Nanobody substitutions against an AAA domain-containing protein

The target was an AAA domain-containing protein from a candidate division Zixibacteria bacterium, possibly just one domain of the full protein. The site spanned several strands, helices and loops, mixing aliphatic side chains with charged and polar ones.

Target sequence: MQIIALINQKGGVGKTTCAINIGAGLNGLGKRVLLIDLDPQAHLTYSLGIPAHELNNTVYELLKGTVTLKEIIIERNGLSLVPSSLNLSGAE

Starting nanobody (VHH): QVQLVESGGGVVQAGGSLRLSCAASGSTDNILLMAWYRQAPGNVRRLVAAIIVGNGRKNYEDSVRGRFTISRDNAENTVSLQMNSLKPEDTAIYYCNVIWDDPEDNDFRWSWGQGTQVTVSS

A model of the two together, with the target as the first chain:
């Protein structure tokens, strides 16, 4: 079983849609996929139906060192997500 | 488990260059991504550059694009950051980071180096 990481650092709807579609295609081929949303607008997180503004723990807390990766990963549609936060924008 | 050792930091004048290096050891067959972050005083660590192990795809923060180059040596599990045209605002502690899959419990984990200081004067 292969594991593949995809980073969404900056992008509009088109880049986010591509990341989700590529991840879903690879998951359908039996690969484990980790999506990492580093976009301060949380486009990937919202596109997966996760309300980033309501999350207690996101990549922002991970970067502060207050949580582990296991504590923040969300499973959605066979994909593992490190969700982003609007607080990431403020921390920049 | 993955252990990281950074090197190459130092003091340099604006316009100069430095090359950071990070050697990974331990459970290195399970590394998915290698990256550099930096932390200026009073701020959280922020991504500078990342390279995905499986496909070699590189990502850069906008402020360093065209000046910094991330590269990876597959044989030695070493990631490097070539930093050109350095500016005073690049002054920070630079941290090596990896994301890896722990085969014991099938969890994604990440590890950090101790950090190396980069100071750009004038």
């Amino acid at each position: 079983m292969q594991i593949i990481a995809l980073i969404n650092q900056k992008g509009g709807v088109g880049k986010t849609t591509c990341a989700i579609n590529i991840g879903a295609g690879l998951n359908g081929l039996g690969k484990r996929v980790l999506l990492i949303d580093l976009d301060p607008q949380a486009h990937l997180t919202y596109s997966l139906g996760i309300p980033a503004h309501e999350l207690n723990n996101t990549v922002y807390e991970l970067l502060k060192g207050t949580v582990t990766l296991k504590e923040i990963i969300i499973e959605r549609n066979g994909l593992s997500l490190v969700p982003s936060s609007l607080n990431l924008s403020g921390a920049e | 488990q993955v252990q990281l050792v950074e090197s190459g930091g130092g003091v340099v004048q604006a316009g100069g260059s430095l090359r950071l290096s990070c050697a990974a050891s331990g459970s290195t067959d399970n590394i998915l991504l290698m990256a550099w972050y930096r932390q200026a005083p009073g701020n959280v660590r922020r991504l500078v550059a990342a390279i995905i192990v499986g496909n070699g795809r590189k990502n850069y923060e906008d402020s360093v694009r065209g000046r910094f180059t991330i590269s990876r040596d597959n044989a030695e599990n070493t990631v490097s950051l070539q930093m050109n045209s350095l500016k005073p605002e690049d002054t920070a502690i630079y941290y090596c980071n990896v994301i890896w899959d722990d085969p014991e419990d099938n969890d994604f984990r990440w590890s950090w180096g101790q950090g190396t200081q980069v100071t750009v004067s004038s």

Residues are numbered sequentially along each chain, not by an antibody scheme. Every structure and change in binding described here was computed, and none was measured. Each candidate was made from, and compared with, the best design at that point, called the parent sequence. The model could not place the starting nanobody on the target with confidence.

1. F108M/W110F made the nanobody less likely to bind, by the model. Both substitutions were in CDR3, exchanging one aromatic side chain for a flexible thioether and another for a smaller ring. Neither the candidate nor its parent had a reliable placement, so there were no contacts to explain the difference.

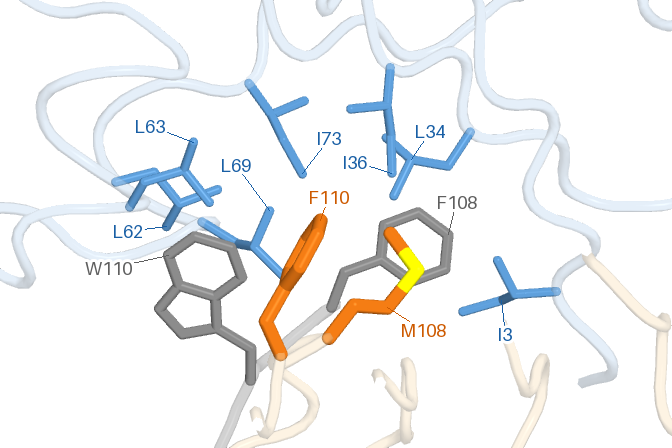
F108M/W110F near target Ile3, Leu34, Leu63 and Leu69, with old side chains in gray, new ones in orange and target residues in blue. Here and below, any dashes link polar atoms that lie close in one sampled model; the text follows the consensus of the predictions, so the two can differ.

2. With I52E, predicted affinity rose. A well-defined complex appeared, in which the new CDR2 glutamate lay against target Leu6 and Ile7 and hydrogen-bonded to the Ile7 backbone. Isoleucine has no side-chain group capable of that bond, so the carboxylate may have fixed the loop's position along the target strand. This candidate became the parent sequence.

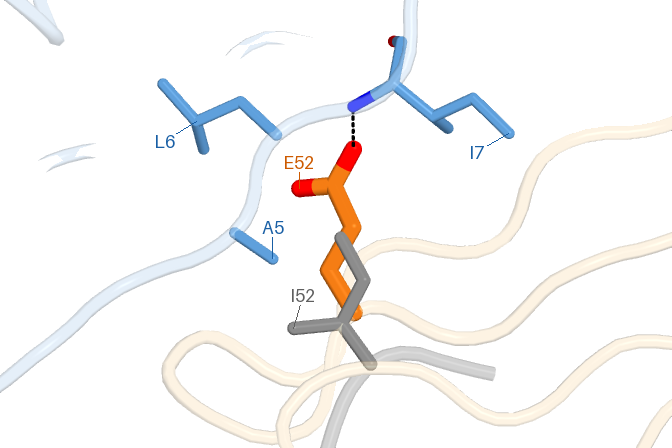
I52E beside target Ala5, Leu6 and Ile7.

3. D101S/F108Y weakened the modelled interaction greatly. In the parent, CDR3 Asp101 had rested against target Ile3, and Phe108 had sat among target Ile3, Arg32, Leu34 and Ile73. The candidate could no longer be positioned reliably. A hydroxyl may have been costly in that largely nonpolar patch, but its effect could not be separated from shortening residue 101.

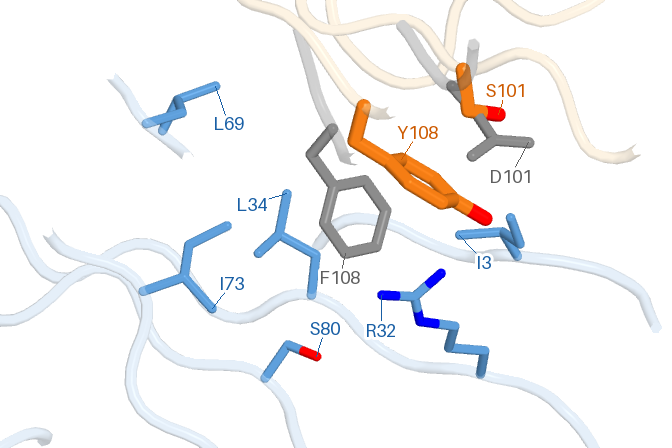
D101S/F108Y laid onto the parent's pose, near target Ile3, Arg32, Leu34 and Ile73.

4. Predicted affinity fell with D107R/F108W. Binder Asp107 had formed a salt bridge with target Lys70, and arginine put a positive charge beside that lysine instead. Tryptophan kept the phenylalanine's partners and added target Val33 and Ser80, but binder Glu52 lost its packing with target Ile7, and binder Trp112 with target Leu63. Either charge repulsion or a bulkier ring shifting the nanobody could have been responsible.

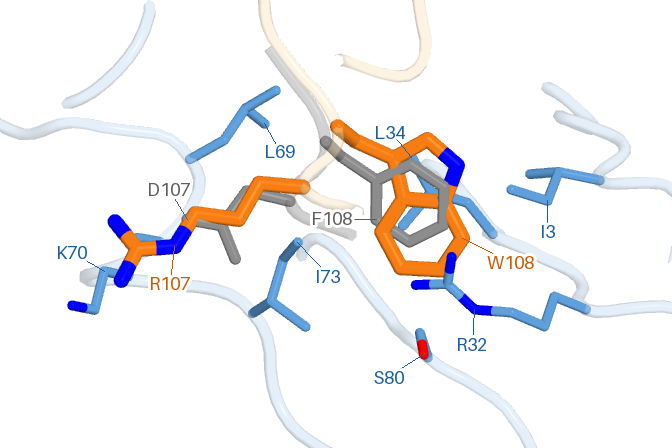
D107R/F108W with target Lys70, Ile3, Arg32, Leu34 and Ile73.

5. L33E left the nanobody far less likely to bind, by the model. CDR1 Leu33 had made a hydrophobic contact with target Ile7, and with glutamate there the model found no dependable arrangement. Burying a carboxylate against an aliphatic surface is expensive, which probably accounted for the loss.

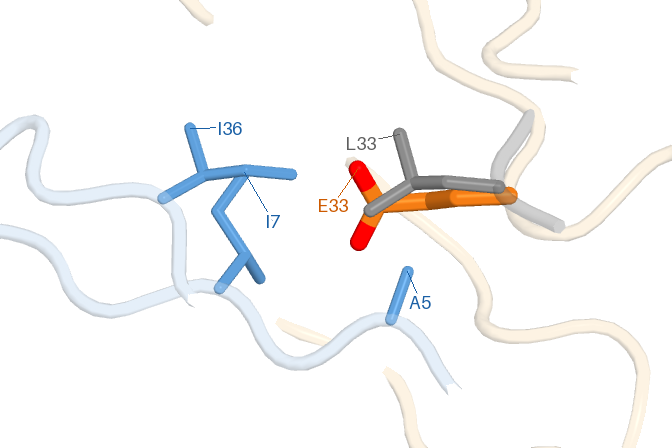
L33E laid onto the parent's pose, beside target Ala5, Ile7 and Ile36.

6. D107T left predicted affinity essentially unchanged. Threonine still touched target Lys70 but could not form the aspartate's salt bridge. That ion pair therefore seemed to contribute little, as is common when water competes for both charges. The parent sequence was kept.

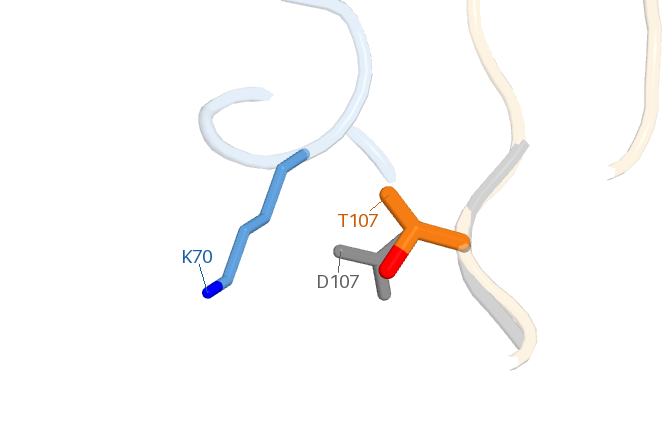
D107T next to target Lys70.

7. The modelled interaction got weaker with E52V. Valine reached only target Ala5, giving up the glutamate's contacts with Leu6 and Ile7 and its bond to the Ile7 backbone. Binder Arg57 also lost a hydrogen bond to that backbone, and binder Leu47 came away from Ile7, although binder Ile99 gained target Leu34. As with the original isoleucine, a branched hydrocarbon appeared unable to do the polar job at this position.

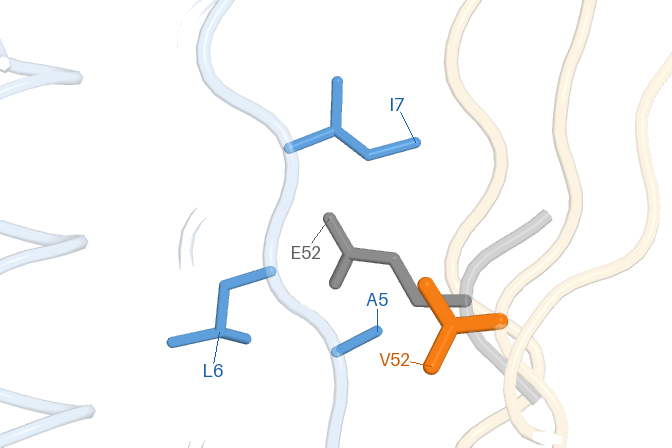
E52V alongside target Ala5, Leu6 and Ile7.

8. E52P/N59D lowered predicted affinity. Both CDR2 residues had contacted target Ile7, and without them the complex became uncertain. Proline removed the hydrogen-bonding carboxylate and constrained the binder's backbone, while aspartate brought a charge to a position beside a hydrophobic side chain. Either could have hurt.

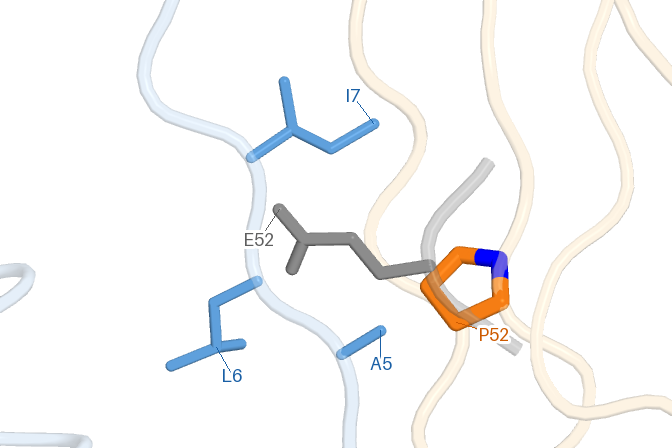
E52P with target Ala5, Leu6 and Ile7.

9. L32I/D101W strengthened the modelled interaction. In CDR1, Ile32 kept the leucine's contact with target Ile3 and added Ala5. In CDR3, Trp101 also kept Ile3 and extended to target Arg32, whose long side chain suits an indole. Elsewhere, binder Glu52 gained target Ala5, binder Ile99 gained target Leu34, and binder Arg65 moved away from the like charge of target Lys15, while binder Leu47 and Glu52 stopped packing against Ile7. Fuller nonpolar coverage of the strands was a plausible cause, though neither substitution could be credited alone. Both were carried forward.

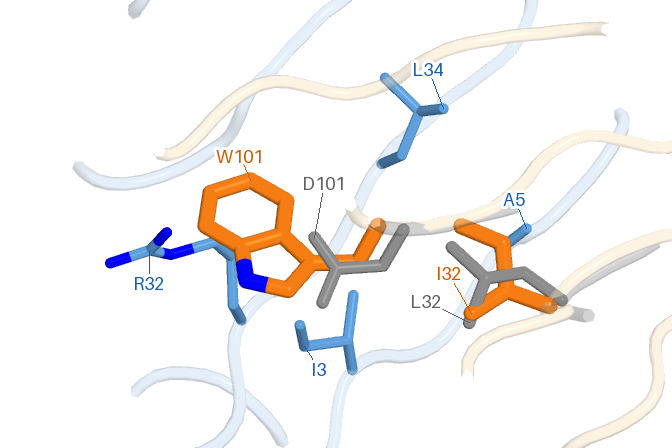
L32I/D101W against target Ile3, Ala5, Arg32 and Leu34.

10. R109K/W110D made binding more likely, by the model. Binder residue 109 only grazed target Leu69 as either arginine or lysine. Trp110 had covered target Leu62, Leu63 and Leu69, whereas Asp110 touched just Leu69 and hydrogen-bonded to its backbone. Binder Val44 now reached target Leu63, and binder Ile99 reached Leu69. Removing the indole may have let these neighbors settle closer while adding a directional bond. The pair joined the parent sequence.

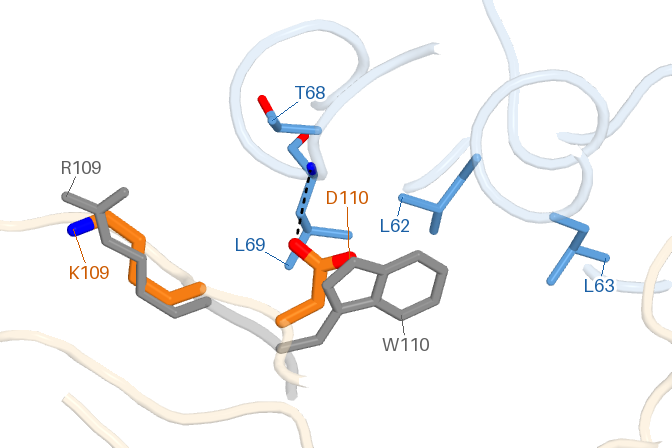
R109K/W110D near target Leu62, Leu63, Thr68 and Leu69.

11. With D107Q, the modelled interaction stayed about as strong. Glutamine lost the salt bridge and only brushed target Lys70. Binder Arg45 gained a main-chain hydrogen bond with target Leu63, and binder Phe108 picked up target Ser80, with no net benefit. Like threonine, it suggested that the negative charge was dispensable, and it was not retained.

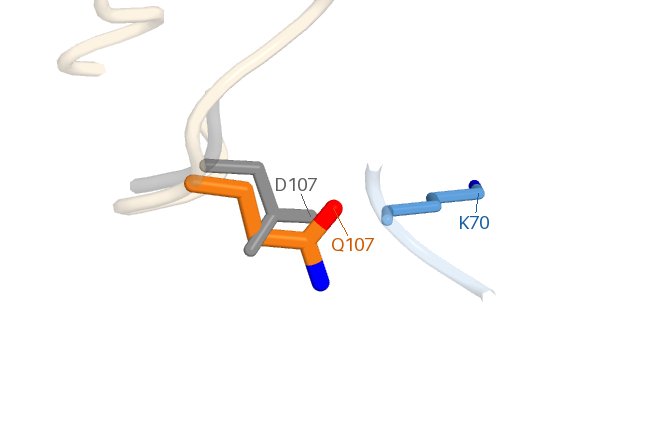
D107Q beside target Lys70.

12. Predicted affinity fell sharply with L33Y/E52P. Binder Leu33 had lain against target Ala5 and Ile7, and binder Glu52 had contacted Ala5 and Leu6 while bonding to the Ile7 backbone. No trustworthy complex remained. Tyrosine may have been too large for the leucine's space, and proline could not replace the hydrogen bond, so two holds on the same strand were probably disturbed together.

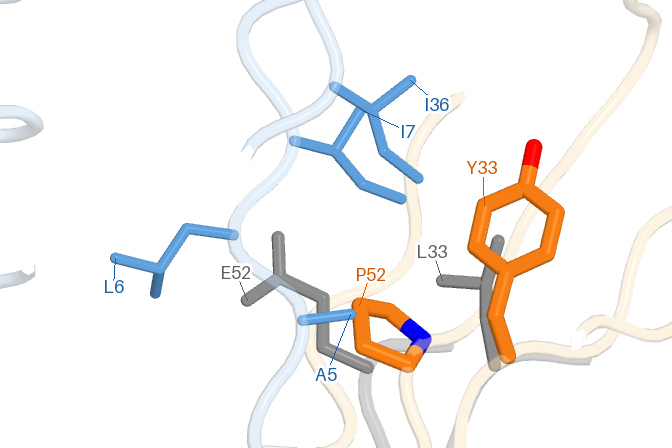
L33Y/E52P with target Ala5, Leu6, Ile7 and Ile36.

13. N55Y made the nanobody less likely to bind, by the model. CDR2 Asn55 had been in marginal contact with target Leu6, whereas tyrosine lay against target Ile4 and Leu26. The new hydrophobic contacts did not explain the decline. One possibility was that asparagine, which readily adopts turn conformations, better supported the loop's shape.

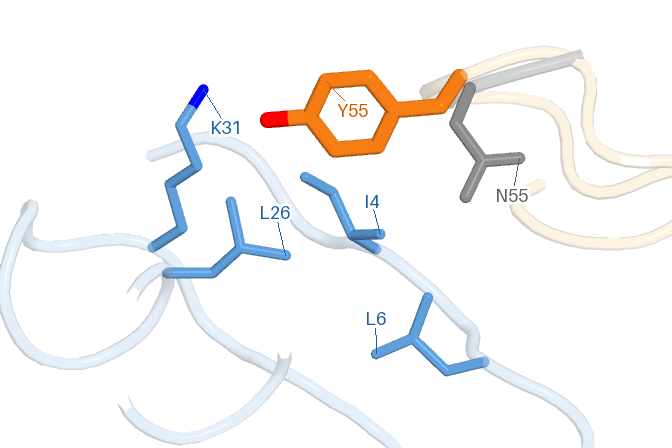
N55Y among target Ile4, Leu6, Leu26 and Lys31.

14. The modelled interaction weakened with N106Q/D110W. Binder Asn106 had just reached target Arg32, and glutamine made no lasting contact. Restoring Trp110 recovered target Leu62 and Leu63, but cost the bond to the Leu69 backbone and binder Val44's contacts with target Leu63 and Lys64. This roughly reversed the changes in candidate 10, pointing to an advantage for aspartate, although again a second substitution was present.

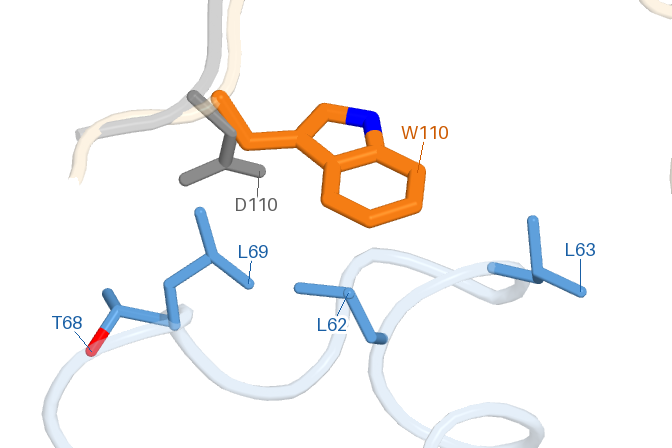
D110W near target Leu62, Leu63, Thr68 and Leu69.

15. D107E/F108L reduced predicted affinity. Glutamate preserved the salt bridge with target Lys70. Leucine kept target Ile3, Leu34 and Ile73 but lost the phenylalanine's reach to Arg32 and Leu69. Since binder position 107 had tolerated threonine and glutamine, incomplete filling of the patch around residue 108 was the likelier cause, though it was not tested alone.

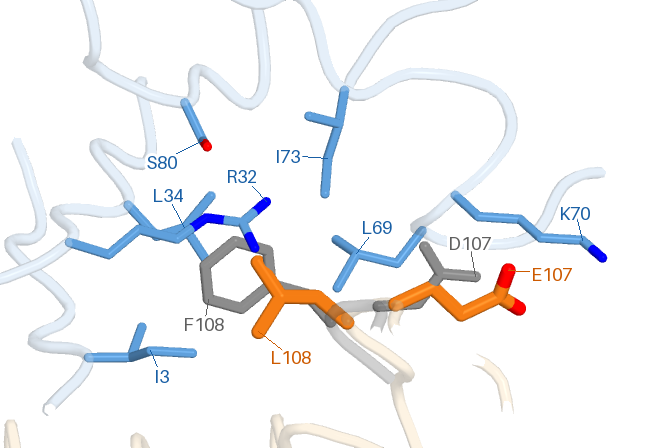
D107E/F108L with target Ile3, Arg32, Leu34, Leu69, Lys70 and Ile73.

16. R57K made no appreciable difference to predicted affinity. In this parent, CDR2 Arg57 touched target Ile7 only lightly, and lysine had no persistent partner. Binder Arg45 gained a main-chain bond with target Leu63. The guanidinium group seemed to add little here, but arginine stayed in the parent sequence.

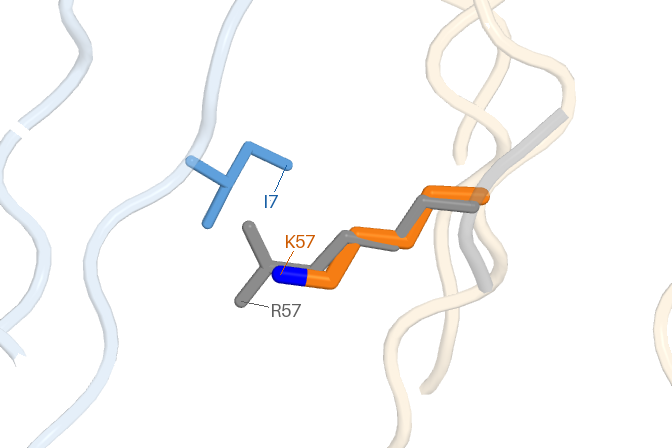
R57K near target Ile7.

17. With D107Y, the modelled interaction got stronger. Tyrosine gave up the salt bridge but still lay along target Lys70, extended to Ile73 and Glu75, and hydrogen-bonded to Glu75. Binder Phe108 also gained target Ser80. Threonine and glutamine had shown that simply removing the charge brought no gain, so the ring's reach and its hydroxyl were the probable advantages. This candidate became the parent sequence.

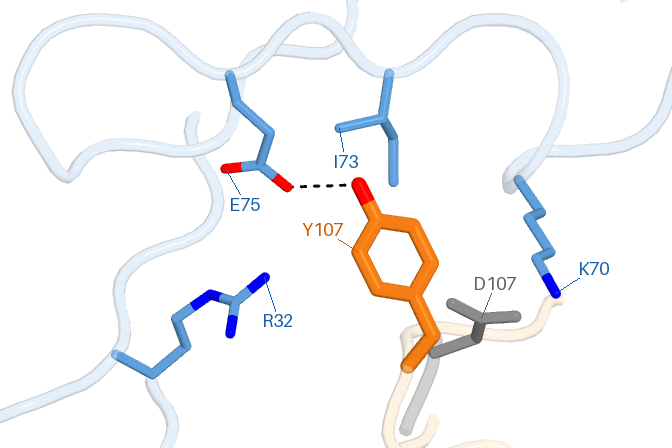
D107Y with target Arg32, Lys70, Ile73 and Glu75.

18. N30T/L33V made binding much less likely, by the model. Binder Asn30 had no consistent target contact, while Leu33 had spanned target Ala5 and Ile7. The candidate could not be placed with confidence. Valine is hydrophobic but shorter and branched nearer the backbone, so it may have failed to fill that space. An effect of threonine on the shape of CDR1 could not be excluded.

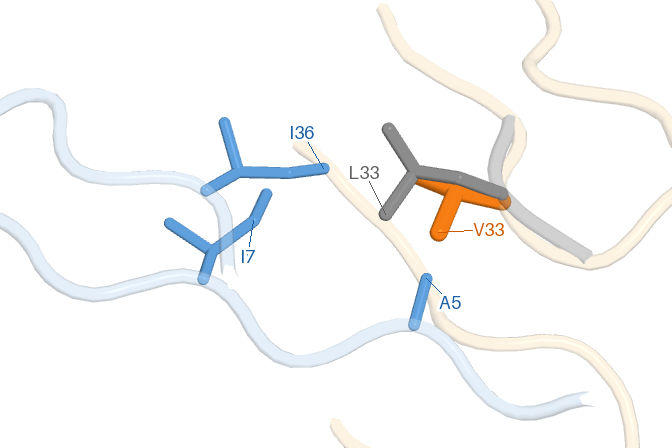
L33V laid onto the parent's pose, beside target Ala5, Ile7 and Ile36.

19. Predicted affinity held about level with D29S. Neither aspartate nor serine at this CDR1 position had a stable contact with the target, consistent with a residue outside the interface. Binder Arg46 gained a hydrogen bond to the backbone of target Leu88, to no evident effect, and the parent sequence was kept.

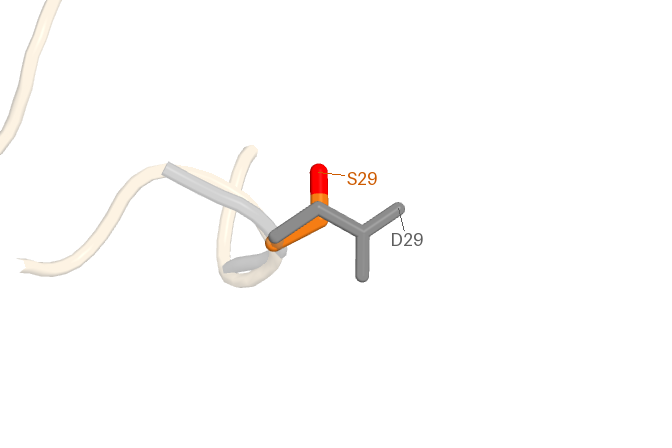
D29S, with no target residue close enough to be drawn.

The best design overall was candidate 17, carrying L32I/I52E/D101W/D107Y/R109K/W110D. By the model it was far more likely to bind than the starting nanobody, and its interface was predicted with confidence.

Final sequence: QVQLVESGGGVVQAGGSLRLSCAASGSTDNIILMAWYRQAPGNVRRLVAAIEVGNGRKNYEDSVRGRFTISRDNAENTVSLQMNSLKPEDTAIYYCNVIWWDPEDNYFKDSWGQGTQVTVSS

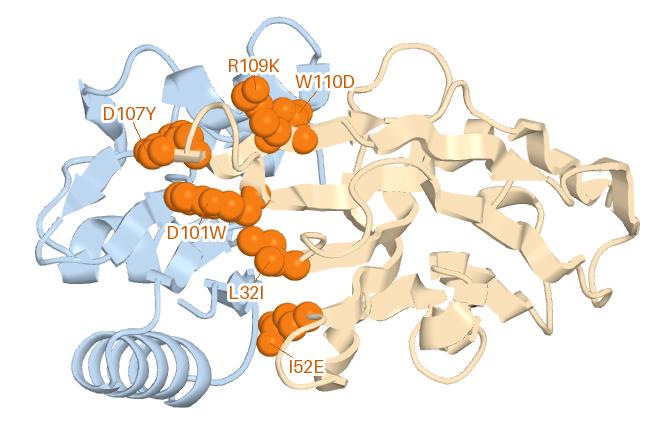
The whole final complex, with the target in pale blue, the binder in pale orange and side chains that differ from the start as orange spheres.

Taken together, the predictions favored hydrophobic coverage of the target's strands, secured by hydrogen bonds to its backbone. Along target Ala5 to Ile7, they favored leucine at binder position 33 and a side chain able to bond to the backbone at 52, where glutamate outperformed isoleucine and valine. Around target Ile3, Arg32, Leu34 and Ile73, they favored phenylalanine at binder position 108, with Ile32 and Trp101 helping as a pair. Binder position 107 did best with a tyrosine reaching target Glu75, and 110 with a small hydrogen-bond acceptor facing the target Leu69 backbone, though that aspartate was introduced together with Lys109.

The nanobody framework completed the modelled interface. Its Tyr37, Val44, Arg45 and Trp112 gathered around target Leu63, its Arg46 bonded to the backbone of target Ala91, and its Leu47 met target Leu38. These positions were never varied, so their preferences remained unknown.

The predictions argued against a charge at binder position 33, branched hydrocarbons at 52 and tyrosine at 55. From paired substitutions only, they also disfavored resizing Leu33, proline at 52, replacing Phe108, tryptophan at 110 and arginine facing target Lys70. The salt bridge to that lysine was dispensable in the model, and extra contacts did not by themselves raise predicted affinity.